# Side-chain swaps in an antibody Fv against a mycobacterial oxidoreductase

The target was a mycobacterial protein annotated as a pyridine nucleotide-disulfide oxidoreductase, possibly one domain of it. The site examined spanned a strand, two helices and nearby loops, including the C-terminal tail. All structures and outcomes here were computed, not measured in an assay.

Target sequence: MISADDVRGLLRSDEKDAVLVVIEGRAEVIGAGKLASADYRGALEVVSRDDLVRRIGESPSEREVDEQAAQLDTAVSELGG

Starting Fv: VH: QVQLVQSGAEVKKPGSSVKVSCKASGGSSSVFNMSWVRQAPGQGLEWMGWIIIVFQKANYAQKFQGRVIITADESSNTAYMELNSLKSEDTAVYYCAKISRPEDDDYPGPGASGFAIWGQGTMVTVSS VL: DIVLTQTPLSLPVSLGDQASISCRSSQSVSGKKGENRMHWYLQKPGQSPKLLIYKVSNLFSGVPDRFSGSGSGTDFTLKISRVEAEDLGVYFCSQNDDKPRYTFGAGTKLELK

Here is the predicted structure of the unmutated complex.
Amino acid sequence: MISADDVRGLLRSDEKDAVLVVIEGRAEVIGAGKLASADYRGALEVVSRDDLVRRIGESPSEREVDEQAAQLDTAVSELGG
Amino acid sequence: QVQLVQSGAEVKKPGSSVKVSCKASGGSSSVFNMSWVRQAPGQGLEWMGWIIIVFQKANYAQKFQGRVIITADESSNTAYMELNSLKSEDTAVYYCAKISRPEDDDYPGPGASGFAIWGQGTMVTVSS
Amino acid sequence: DIVLTQTPLSLPVSLGDQASISCRSSQSVSGKKGENRMHWYLQKPGQSPKLLIYKVSNLFSGVPDRFSGSGSGTDFTLKISRVEAEDLGVYFCSQNDDKPRYTFGAGTKLELK
């Protein structure tokens, strides 16, 4: 499940090459370097911070964040994540 | 009922590229995620990758990384697969396929991850 | 990638026979949560594949109950209790992980003797 807080967390993350992932039914923001780690084996990579910024900017409105969260949540659910 | 309709057959020379389209129709929100699967003549099925269409996020099977580009046009409910640097071994039927969504007929419920809906296939022939 | 090995590659039958097709994976398909994402498709000549069974044993809508699936871990089986002419074609097993990434078996051709 992807929430607006998850989208905001991605935008504001201090992680290098931050990515939003889904693992064990929860959303989490991690640095891309952790994708290969044992803790995140099997994580679904949803979107990088760079790609999200490219789509909605660095300072999107609350409405834009809500819409992105809803779209991502729907897409992740269709993948079975 | 959602239907996937693909572009027509193509004959290509080695070294060229091909771009196959897959248009989803039927239902109010026809396509969020799409996979591409190919089948060489007399051979099995080979998954190439998928796209989250609303976000333009694509992921590829390792074998095709660097040669395949999967894109989509959300306004037309159409996904595309482009394969570059074609070789004779790329001669195959290329399918788009998707899992069911709640608005689809015959929806089996959440977590069903088999490809319930397939396009008709596009034959791509690579020959000199 | 997880390799799926189907046996037999060709299965000649008479109509009315029972048929059994095996799919063996190179790694456990159970995943960390114990679920098995093994699916079966039938492809008739000149047609796209059609989903028969998802997640080991669940019949997709419209699939006759003469089809059944079973197995866990690395060994999975599709059975047809009484083969009909419409069942002839190539059967593929397939699995996916949580990312998802998919692989397919090489296929088993069900054909008349």
């Amino acid at each position: 499940m992807i929430s607006a807080d998850d989208v905001r967390g991605l935008l504001r993350s201090d992680e290098k090459d931050a990515v939003l992932v889904v693992i064990e039914g929860r959303a989490e923001v991690i640095g891309a370097g952790k994708l290969a780690s044992a803790d995140y084996r099997g994580a679904l990579e949803v979107v990088s911070r760079d790609d999200l910024v490219r789509r909605i900017g660095e300072s999107p409105s609350e409405r834009e964040v809500d819409e992105q969260a809803a779209q991502l949540d729907t897409a992740v659910s269709e993948l079975g994540g | 009922q959602v239907q996937l309709v693909q572009s027509g057959a193509e004959v290509k020379k080695p070294g060229s590229s091909v771009k196959v389209s897959c248009k989803a129709s039927g239902g109010s929100s026809s396509v969020f995620n799409m996979s591409w699967v190919r089948q060489a003549p007399g051979q099995g099925l080979e998954w190439m990758g998928w796209i989250i269409i609303v976000f333009q996020k694509a992921n590829y099977a390792q074998k095709f990384q660097g040669r395949v580009i999967i894109t989509a046009d959300e306004s037309s409910n159409t996904a595309y697969m482009e394969l570059n640097s074609l070789k004779s071994e790329d001669t195959a039927v290329y399918y788009c396929a998707k899992i069911s969504r709640p608005e689809d007929d015959d929806y089996p419920g959440p977590g069903a991850s088999g490809f319930a809906i397939w396009g008709q296939g596009t034959m791509v022939t690579v020959s000199s | 990638d997880i390799v799926l090995t189907q046996t037999p590659l060709s299965l000649p039958v008479s109509l009315g026979d029972q048929a059994s097709i095996s799919c063996r994976s190179s790694q456990s398909v159970s995943g960390k949560k114990g679920e098995n994402r093994m699916h079966w498709y039938l492809q008739k000549p000149g047609q796209s594949p059609k989903l028969l069974i998802y997640k080991v044993s669940n019949l997709f809508s419209g699939v006759p109950d003469r089809f059944s699936g079973s197995g866990s871990g690395t060994d999975f089986t599709l059975k047809i209790s009484r083969v009909e002419a419409e069942d002839l074609g190539v059967y593929f097993c397939s699995q996916n992980d949580d990312k998802p990434r998919y692989t397919f078996g090489a296929g088993t051709k069900l054909e008349l003797k």

Numbering ran sequentially along each chain. Binder residues are marked VH or VL, and unmarked residues belong to the target. Each variant was built on and compared with the reference, the best design up to that point. The first reference was the starting Fv, for which no reliable binding pose was predicted.

1. Against the target, the variant with VH p.Phe55His and VH p.Arg101Glu was predicted to perform worse than the reference. Neither design had a dependable pose, so contacts could not explain the difference. Both swaps were discarded.

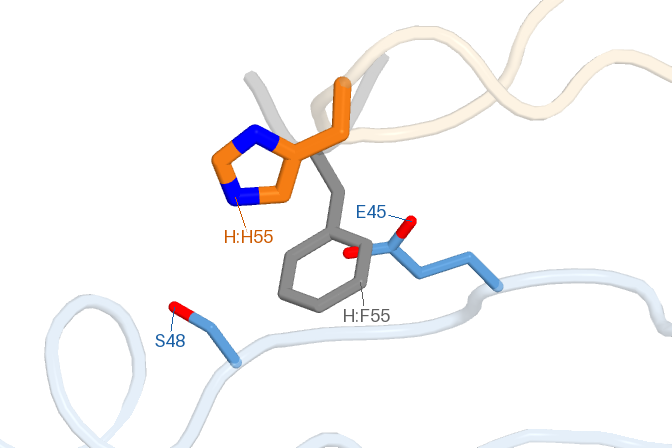
VH p.Phe55His near target Glu45 and Ser48, with the old binder laid onto the new pose (old side chain gray, new one orange, target residues blue). In every panel, a dashed line is a polar contact in that particular model; a bond that most other predictions lack is treated as absent in the text.

2. Owing to VH p.Phe55Tyr and VL p.Tyr102Ile, the modelled complex strengthened. A defined pose emerged, in which VH Tyr55 of CDR-H2 lay against Val47, Arg55 and Leu72 and hydrogen-bonded to Gln68. Tyrosine plausibly suited this spot by pairing a ring for the nonpolar surface with a hydroxyl for the polar edge. VL Ile102 made no consistent contact, although an indirect contribution remained possible. This variant became the reference.

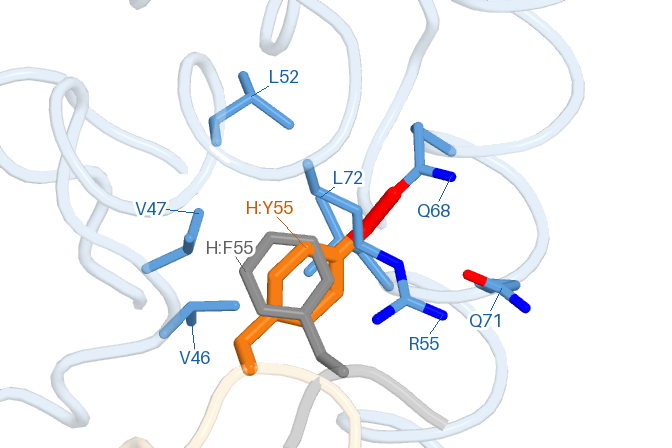
VH p.Phe55Tyr with target Val47, Arg55, Gln68 and Leu72.

3. With VH p.Phe32Tyr, VH p.Tyr55Gln and VH p.Arg101Tyr, the binder was expected to bind much less avidly, and its pose became uncertain. In the reference, VH Phe32 had rested on Thr74 and VH Arg101 had formed a salt bridge with Glu78. Removing that charge and the VH Tyr55 ring together may have undermined both sides of the interface, but the effects could not be separated.

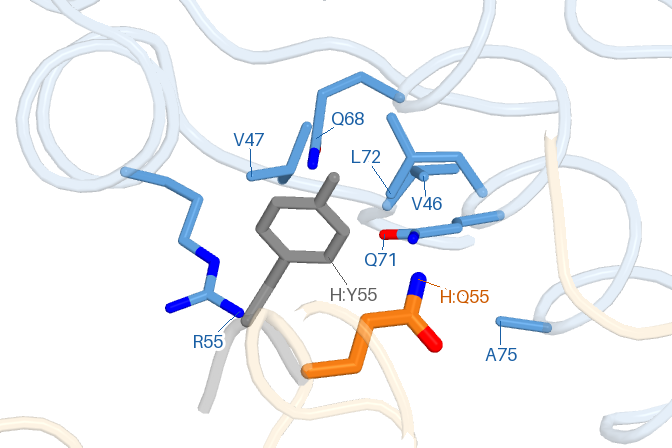
VH p.Tyr55Gln with target Val47, Arg55, Gln68 and Leu72.

4. VH p.Gly111Ser with VL p.Lys33Arg made for a worse predicted binder, with no reliable pose. Neither original residue had steadily touched the target, so contacts did not account for the result. Glycine permits unusual backbone angles, and its replacement might have disturbed CDR-H3.

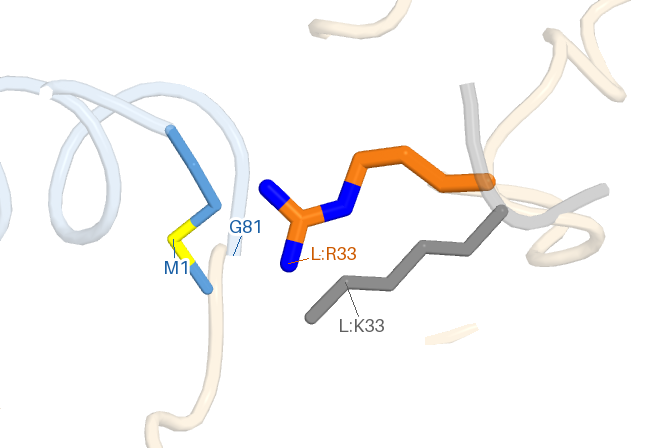
VL p.Lys33Arg near target Met1 and Gly81, with the variant laid onto the reference pose.

5. The variant with VH p.Asn33Ile, VH p.Ile52Thr and VL p.Arg37Asn showed a loss in computed affinity, and its pose was unresolved. VH Asn33 had hydrogen-bonded to Glu78 and the Ala75 backbone, VH Ile52 had leaned on Val46, and VL Arg37 had hydrogen-bonded to the Gly80 backbone. Threonine offered Val46 less nonpolar surface, which may have mattered, though no single swap could be blamed.

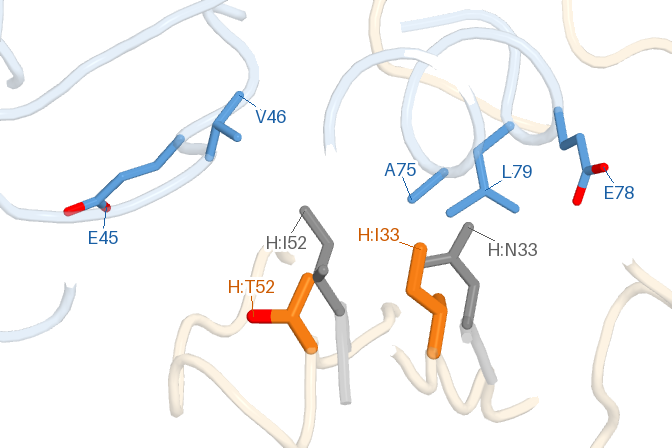
VH p.Asn33Ile and VH p.Ile52Thr with target Val46, Ala75, Glu78 and Leu79.

6. The binder with VH p.Lys57Thr and VH p.Ile99Val was predicted to outbind the reference. VH Lys57 had formed salt bridges with Glu45 and Asp51. Threonine gave these up, but stayed against Glu45 and Val46 and added a hydrogen bond to the Val46 backbone. A short polar residue may have fitted the strand edge better than a flexible charged one. VH Val99 touched Glu78 as isoleucine had, while VH Ile52 gained contact with Ala75 and VL Lys32 with Met1. Both swaps entered the new reference.

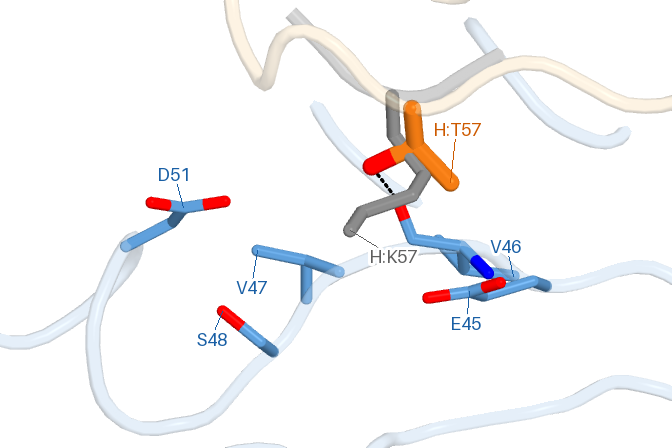
VH p.Lys57Thr with target Glu45, Val46 and Asp51.

7. Against the target, the variant with VH p.Trp50Ala and VH p.Thr57Asp performed far worse in the prediction, and no clear pose remained. VH Trp50 had covered Leu44 and Leu79, a hydrophobic patch that alanine was probably too small to reach. Aspartate also brought negative charge toward Glu45 and Asp51. Either change could have caused the decline.

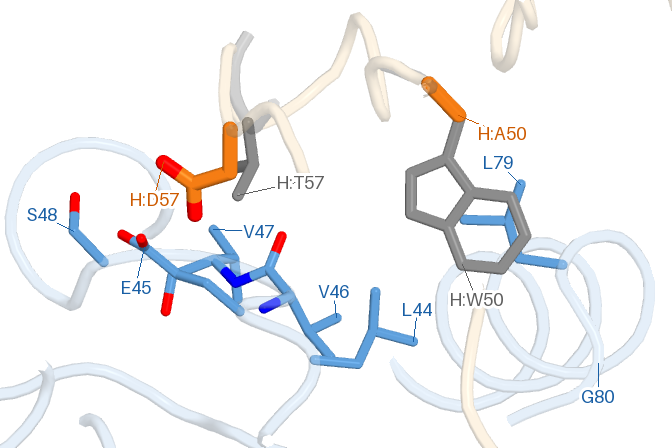
VH p.Thr57Asp and VH p.Trp50Ala with target Leu44, Glu45, Val46 and Leu79, the variant laid onto the reference pose.

8. Owing to VH p.Asn59Leu and VL p.Asn96Tyr, the modelled complex weakened sharply and lost its defined pose. VH Asn59 had sat against Leu44 and Glu45, hydrogen-bonding to the Glu45 backbone, and VL Asn96 had touched Gly80. Leucine could not supply that bond, and tyrosine may have crowded the target's tail, but neither explanation was tested alone.

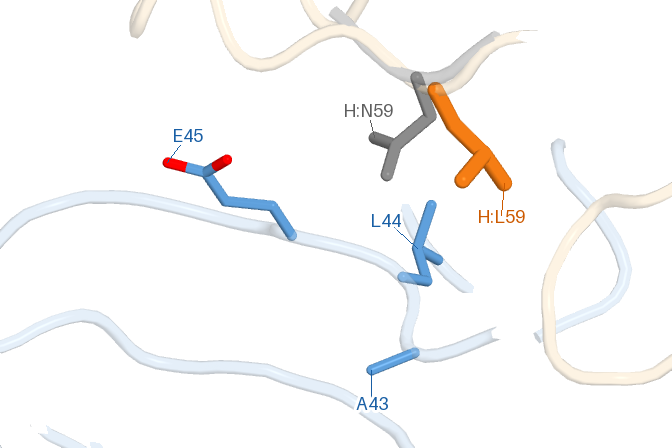
VH p.Asn59Leu with target Ala43, Leu44 and Glu45, the variant laid onto the reference pose.

9. With VL p.Asn96Gln and VL p.Arg101Leu, the binder was expected to bind about as before. The longer VL Gln96 traded contact with Gly80 for packing on Leu79 and hydrogen bonds to the Glu78 and Leu79 backbone. VL Leu101 lost the arginine's faint contact with Gly42, and VH Ile52 no longer reached Ala75. The new hydrogen bonds brought no net benefit, and the reference was retained.

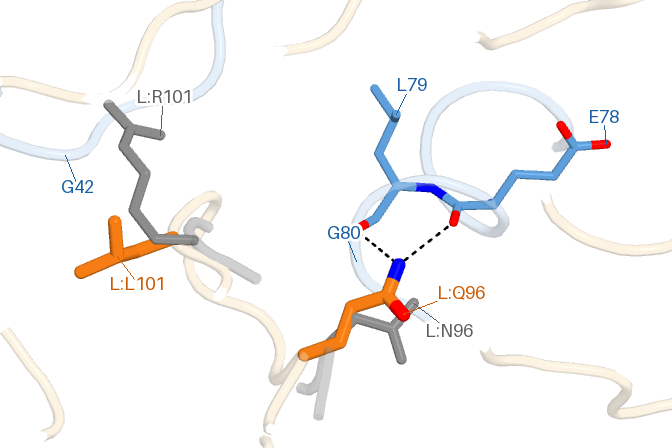
VL p.Asn96Gln and VL p.Arg101Leu with target Gly42, Glu78, Leu79 and Gly80.

10. VH p.Ile52Lys with VH p.Asn59Gln made for a much worse predicted binder, without a trustworthy pose. VH Ile52 had nestled among Val46, Ala75 and Leu79, where burying a charge would probably be costly. The longer glutamine may also have fitted poorly where VH Asn59 had met the strand.

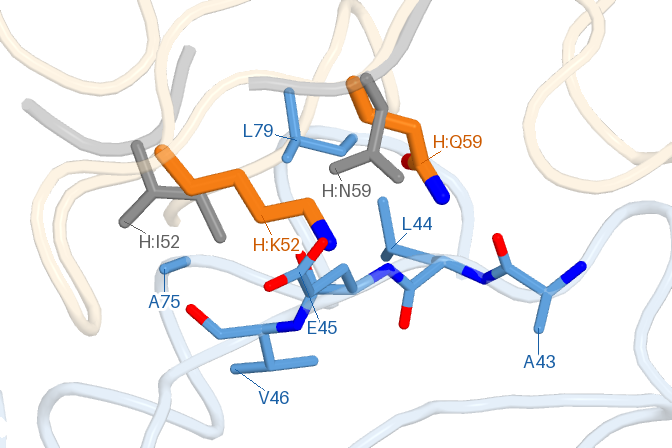
VH p.Ile52Lys and VH p.Asn59Gln with target Glu45, Val46, Ala75 and Leu79, the variant laid onto the reference pose.

11. The variant with VH p.Asn33Val, VL p.Asn96Ser and VL p.Asp98Pro showed essentially no change in computed affinity. VH Val33 lacked the asparagine's hydrogen bonds but lay against Ala75, Glu78 and Leu79, suggesting that nonpolar contact could substitute. VL Ser96 and VL Pro98 only grazed the tail. VH Tyr55 gained contact with Leu52, and VH Asn59 lost its packing on Glu45. The reference stood.

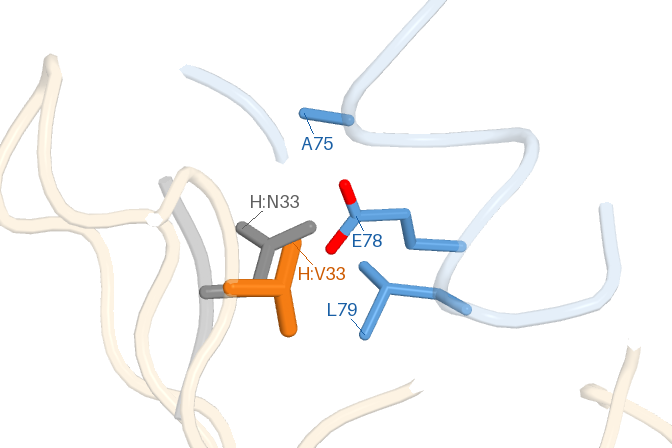
VH p.Asn33Val with target Ala75, Glu78 and Leu79.

12. The binder with VH p.Tyr55Trp and VL p.Asp98Glu was predicted to underperform the reference. Tryptophan kept the tyrosine's neighbours and reached Leu52, but touched Gln68 without hydrogen-bonding to it. VL Glu98 stayed peripheral, like the aspartate, although it now brushed the like-charged Glu24. The larger ring apparently did not compensate for these changes.

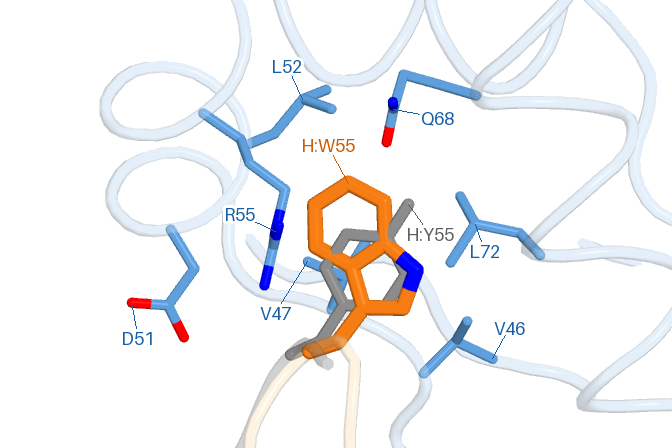
VH p.Tyr55Trp with target Val47, Leu52, Arg55, Gln68 and Leu72.

13. Against the target, the variant with VH p.Tyr55Phe and VL p.Asp98Gly was predicted to perform worse. Phenylalanine preserved the packing on Val47, Arg55 and Leu72 but had no hydroxyl for Gln68. VL Gly98 lost only marginal contacts. Together with variants 2 and 12, this pointed to the tyrosine's hydrogen bond, although a VL swap accompanied each comparison.

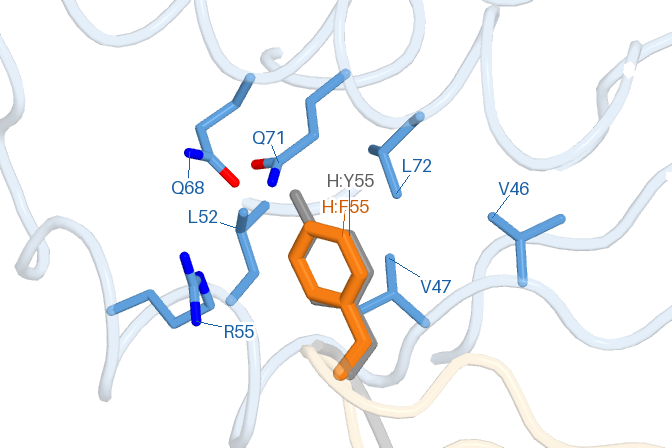
VH p.Tyr55Phe with target Val47, Arg55, Gln68 and Leu72.

14. Owing to VH p.Phe32His, VH p.Asn33Val and VL p.Pro100Ala, the modelled complex strengthened greatly, and the pose shifted. VH His32 lay on Thr74 and Glu78, whereas the phenylalanine had touched Gln71 in the reference. VH Val33 covered Ala75, Glu78 and Leu79, and its backbone hydrogen-bonded to Glu78. VL Ala100 met Leu44 and Leu79, whereas the proline had touched Gly42. VL Lys32 reached Glu24 and VL Lys99 bonded to the Arg41 backbone, while VH Asn59 left the strand, showing that its contacts were dispensable in this pose. Because VH Val33 had brought no net gain in variant 11, the improvement probably depended on the other swaps or on the combination. All three entered the new reference.

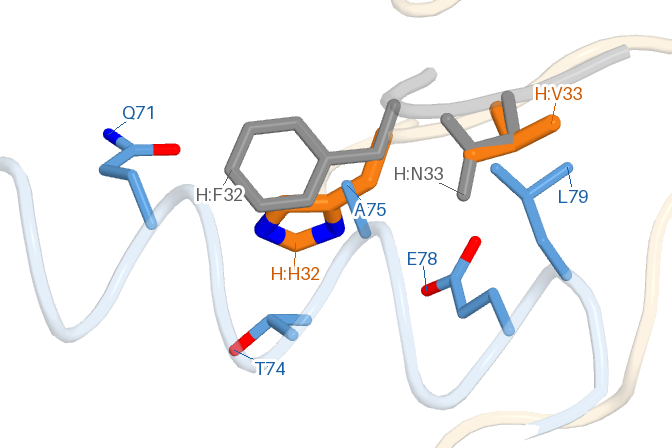
VH p.Asn33Val and VH p.Phe32His with target Gln71, Thr74, Ala75, Glu78 and Leu79.

15. With VH p.Val54Ile and VH p.Arg101Ser, the binder was expected to bind much as before. VH Ile54 kept the valine's contact with Arg55, added a hydrogen bond to it from its own backbone, and reached Gln71. VH Ser101 replaced the salt bridge to Glu78 with a hydrogen bond, and VH Val33 lost contact with that residue. VH His32 gained Ala75, and VH Tyr55 gained Asp51 and Leu52. The salt bridge thus appeared replaceable in this setting, but the reference was kept.

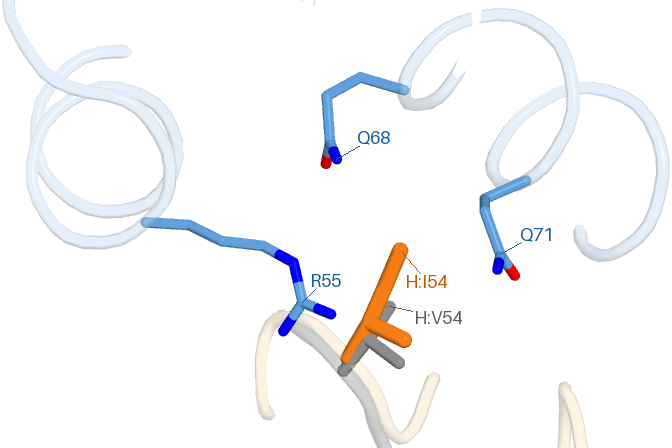
VH p.Val54Ile with target Arg55, Gln68 and Gln71.

16. VH p.Val54Ile with VL p.Arg37Leu made for an essentially unchanged predicted binder. VH Ile54 made the same added contacts with Arg55 and Gln71. VL Leu37 still rested on Gly80 but lacked the arginine's hydrogen bond to its backbone. Either both effects were small or they cancelled, and neither swap was adopted.

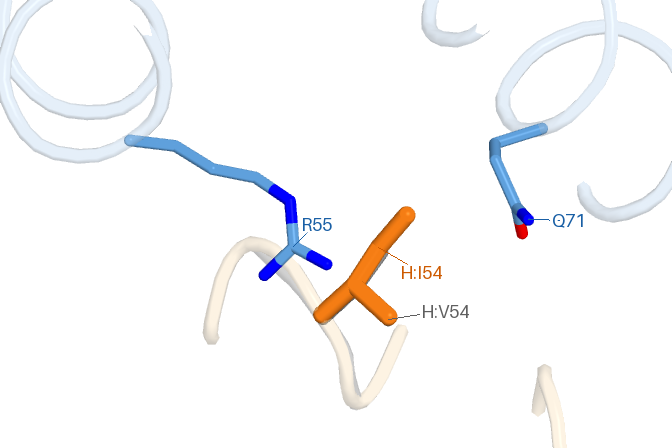
VH p.Val54Ile with target Arg55 and Gln71.

17. The variant with VH p.Tyr55Arg and VL p.Ala100Ile showed a large loss in computed affinity, and the pose became unreliable. The swap in VH removed the ring from Val47 and Leu72 and put a positive charge near the target's Arg55. Isoleucine may also have been too bulky where VL Ala100 had fitted against Leu44 and Leu79.

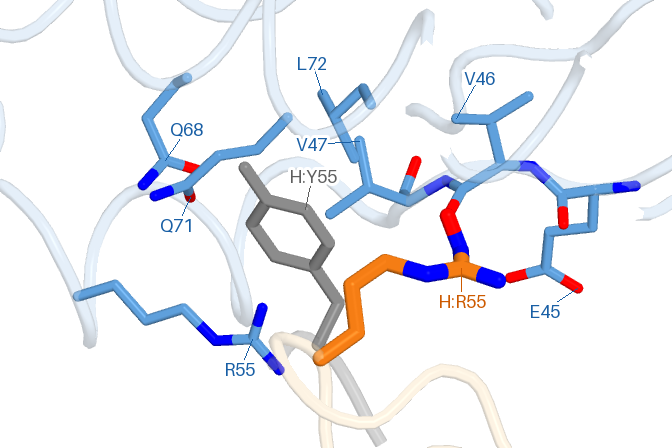
VH p.Tyr55Arg with target Val47, Arg55, Gln68 and Leu72.

18. The binder with VL p.Arg37Glu and VL p.Ala100Trp was predicted to underperform the reference by a wide margin. VL Glu37 lost the hydrogen bond to Gly80 and scarcely touched it. VL Trp100 extended beyond Leu44 and Leu79 to Val22 and Gly81. VH Asn59 regained Leu44, VL Lys32 moved from Glu24 to Gly81, and VL Lys99 lost its bond to Arg41. Since a variant with leucine at VL 37 had been tolerated, the likelier causes were negative charge near the target's C-terminus or displacement of the VL loops by tryptophan.

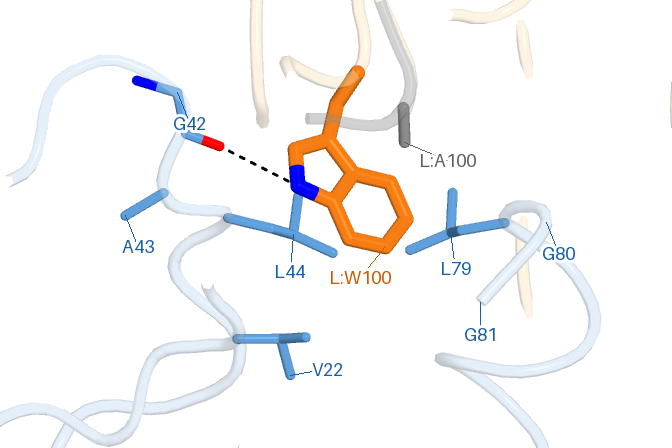
VL p.Ala100Trp with target Val22, Leu44, Leu79 and Gly81.

Variant 14 was the best design overall, with a confidently modelled interface and far better predicted binding than the starting Fv. It carried VH p.Phe32His, p.Asn33Val, p.Phe55Tyr, p.Lys57Thr and p.Ile99Val, together with VL p.Pro100Ala and p.Tyr102Ile.

Final Fv: VH: QVQLVQSGAEVKKPGSSVKVSCKASGGSSSVHVMSWVRQAPGQGLEWMGWIIIVYQTANYAQKFQGRVIITADESSNTAYMELNSLKSEDTAVYYCAKVSRPEDDDYPGPGASGFAIWGQGTMVTVSS VL: DIVLTQTPLSLPVSLGDQASISCRSSQSVSGKKGENRMHWYLQKPGQSPKLLIYKVSNLFSGVPDRFSGSGSGTDFTLKISRVEAEDLGVYFCSQNDDKARITFGAGTKLELK

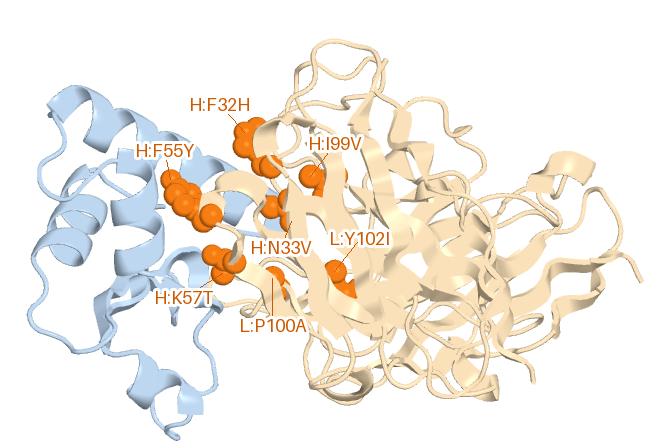
The whole final complex, with the target in pale blue, the binder in pale orange and side chains that differ from the start as orange spheres.

Because swaps were always combined, the preferences of this target remained inferences. The predictions favored nonpolar cover over Leu44, Val46, Ala75 and Leu79, supplied by VH Trp50, VH Ile52, VH Val33 and the small VL Ala100. At VH 55 they favored tyrosine, with its ring on Val47, Arg55 and Leu72 and a hydrogen bond to Gln68. Beside it, VH Val54 and a salt bridge from framework VH Glu74 also engaged Arg55. The best design met the strand backbone with the short, polar VH Thr57 and surrounded Glu78 with VH His32, Val33, Val99 and Arg101. VL Arg37, Asn96 and Lys99 hydrogen-bonded to the backbone of the target's loops. VH 54, VH 101, VL 37 and VL 96 each tolerated some substitution.

The predictions disfavored variants that replaced VH Tyr55, shrank VH Trp50, put polar or charged residues at VH 52, placed acids at VH 57 or VL 37, or added bulk at VL 100. Extra contacts alone did not reliably improve predicted binding, and close-fitting side chains with matching chemistry generally fared better.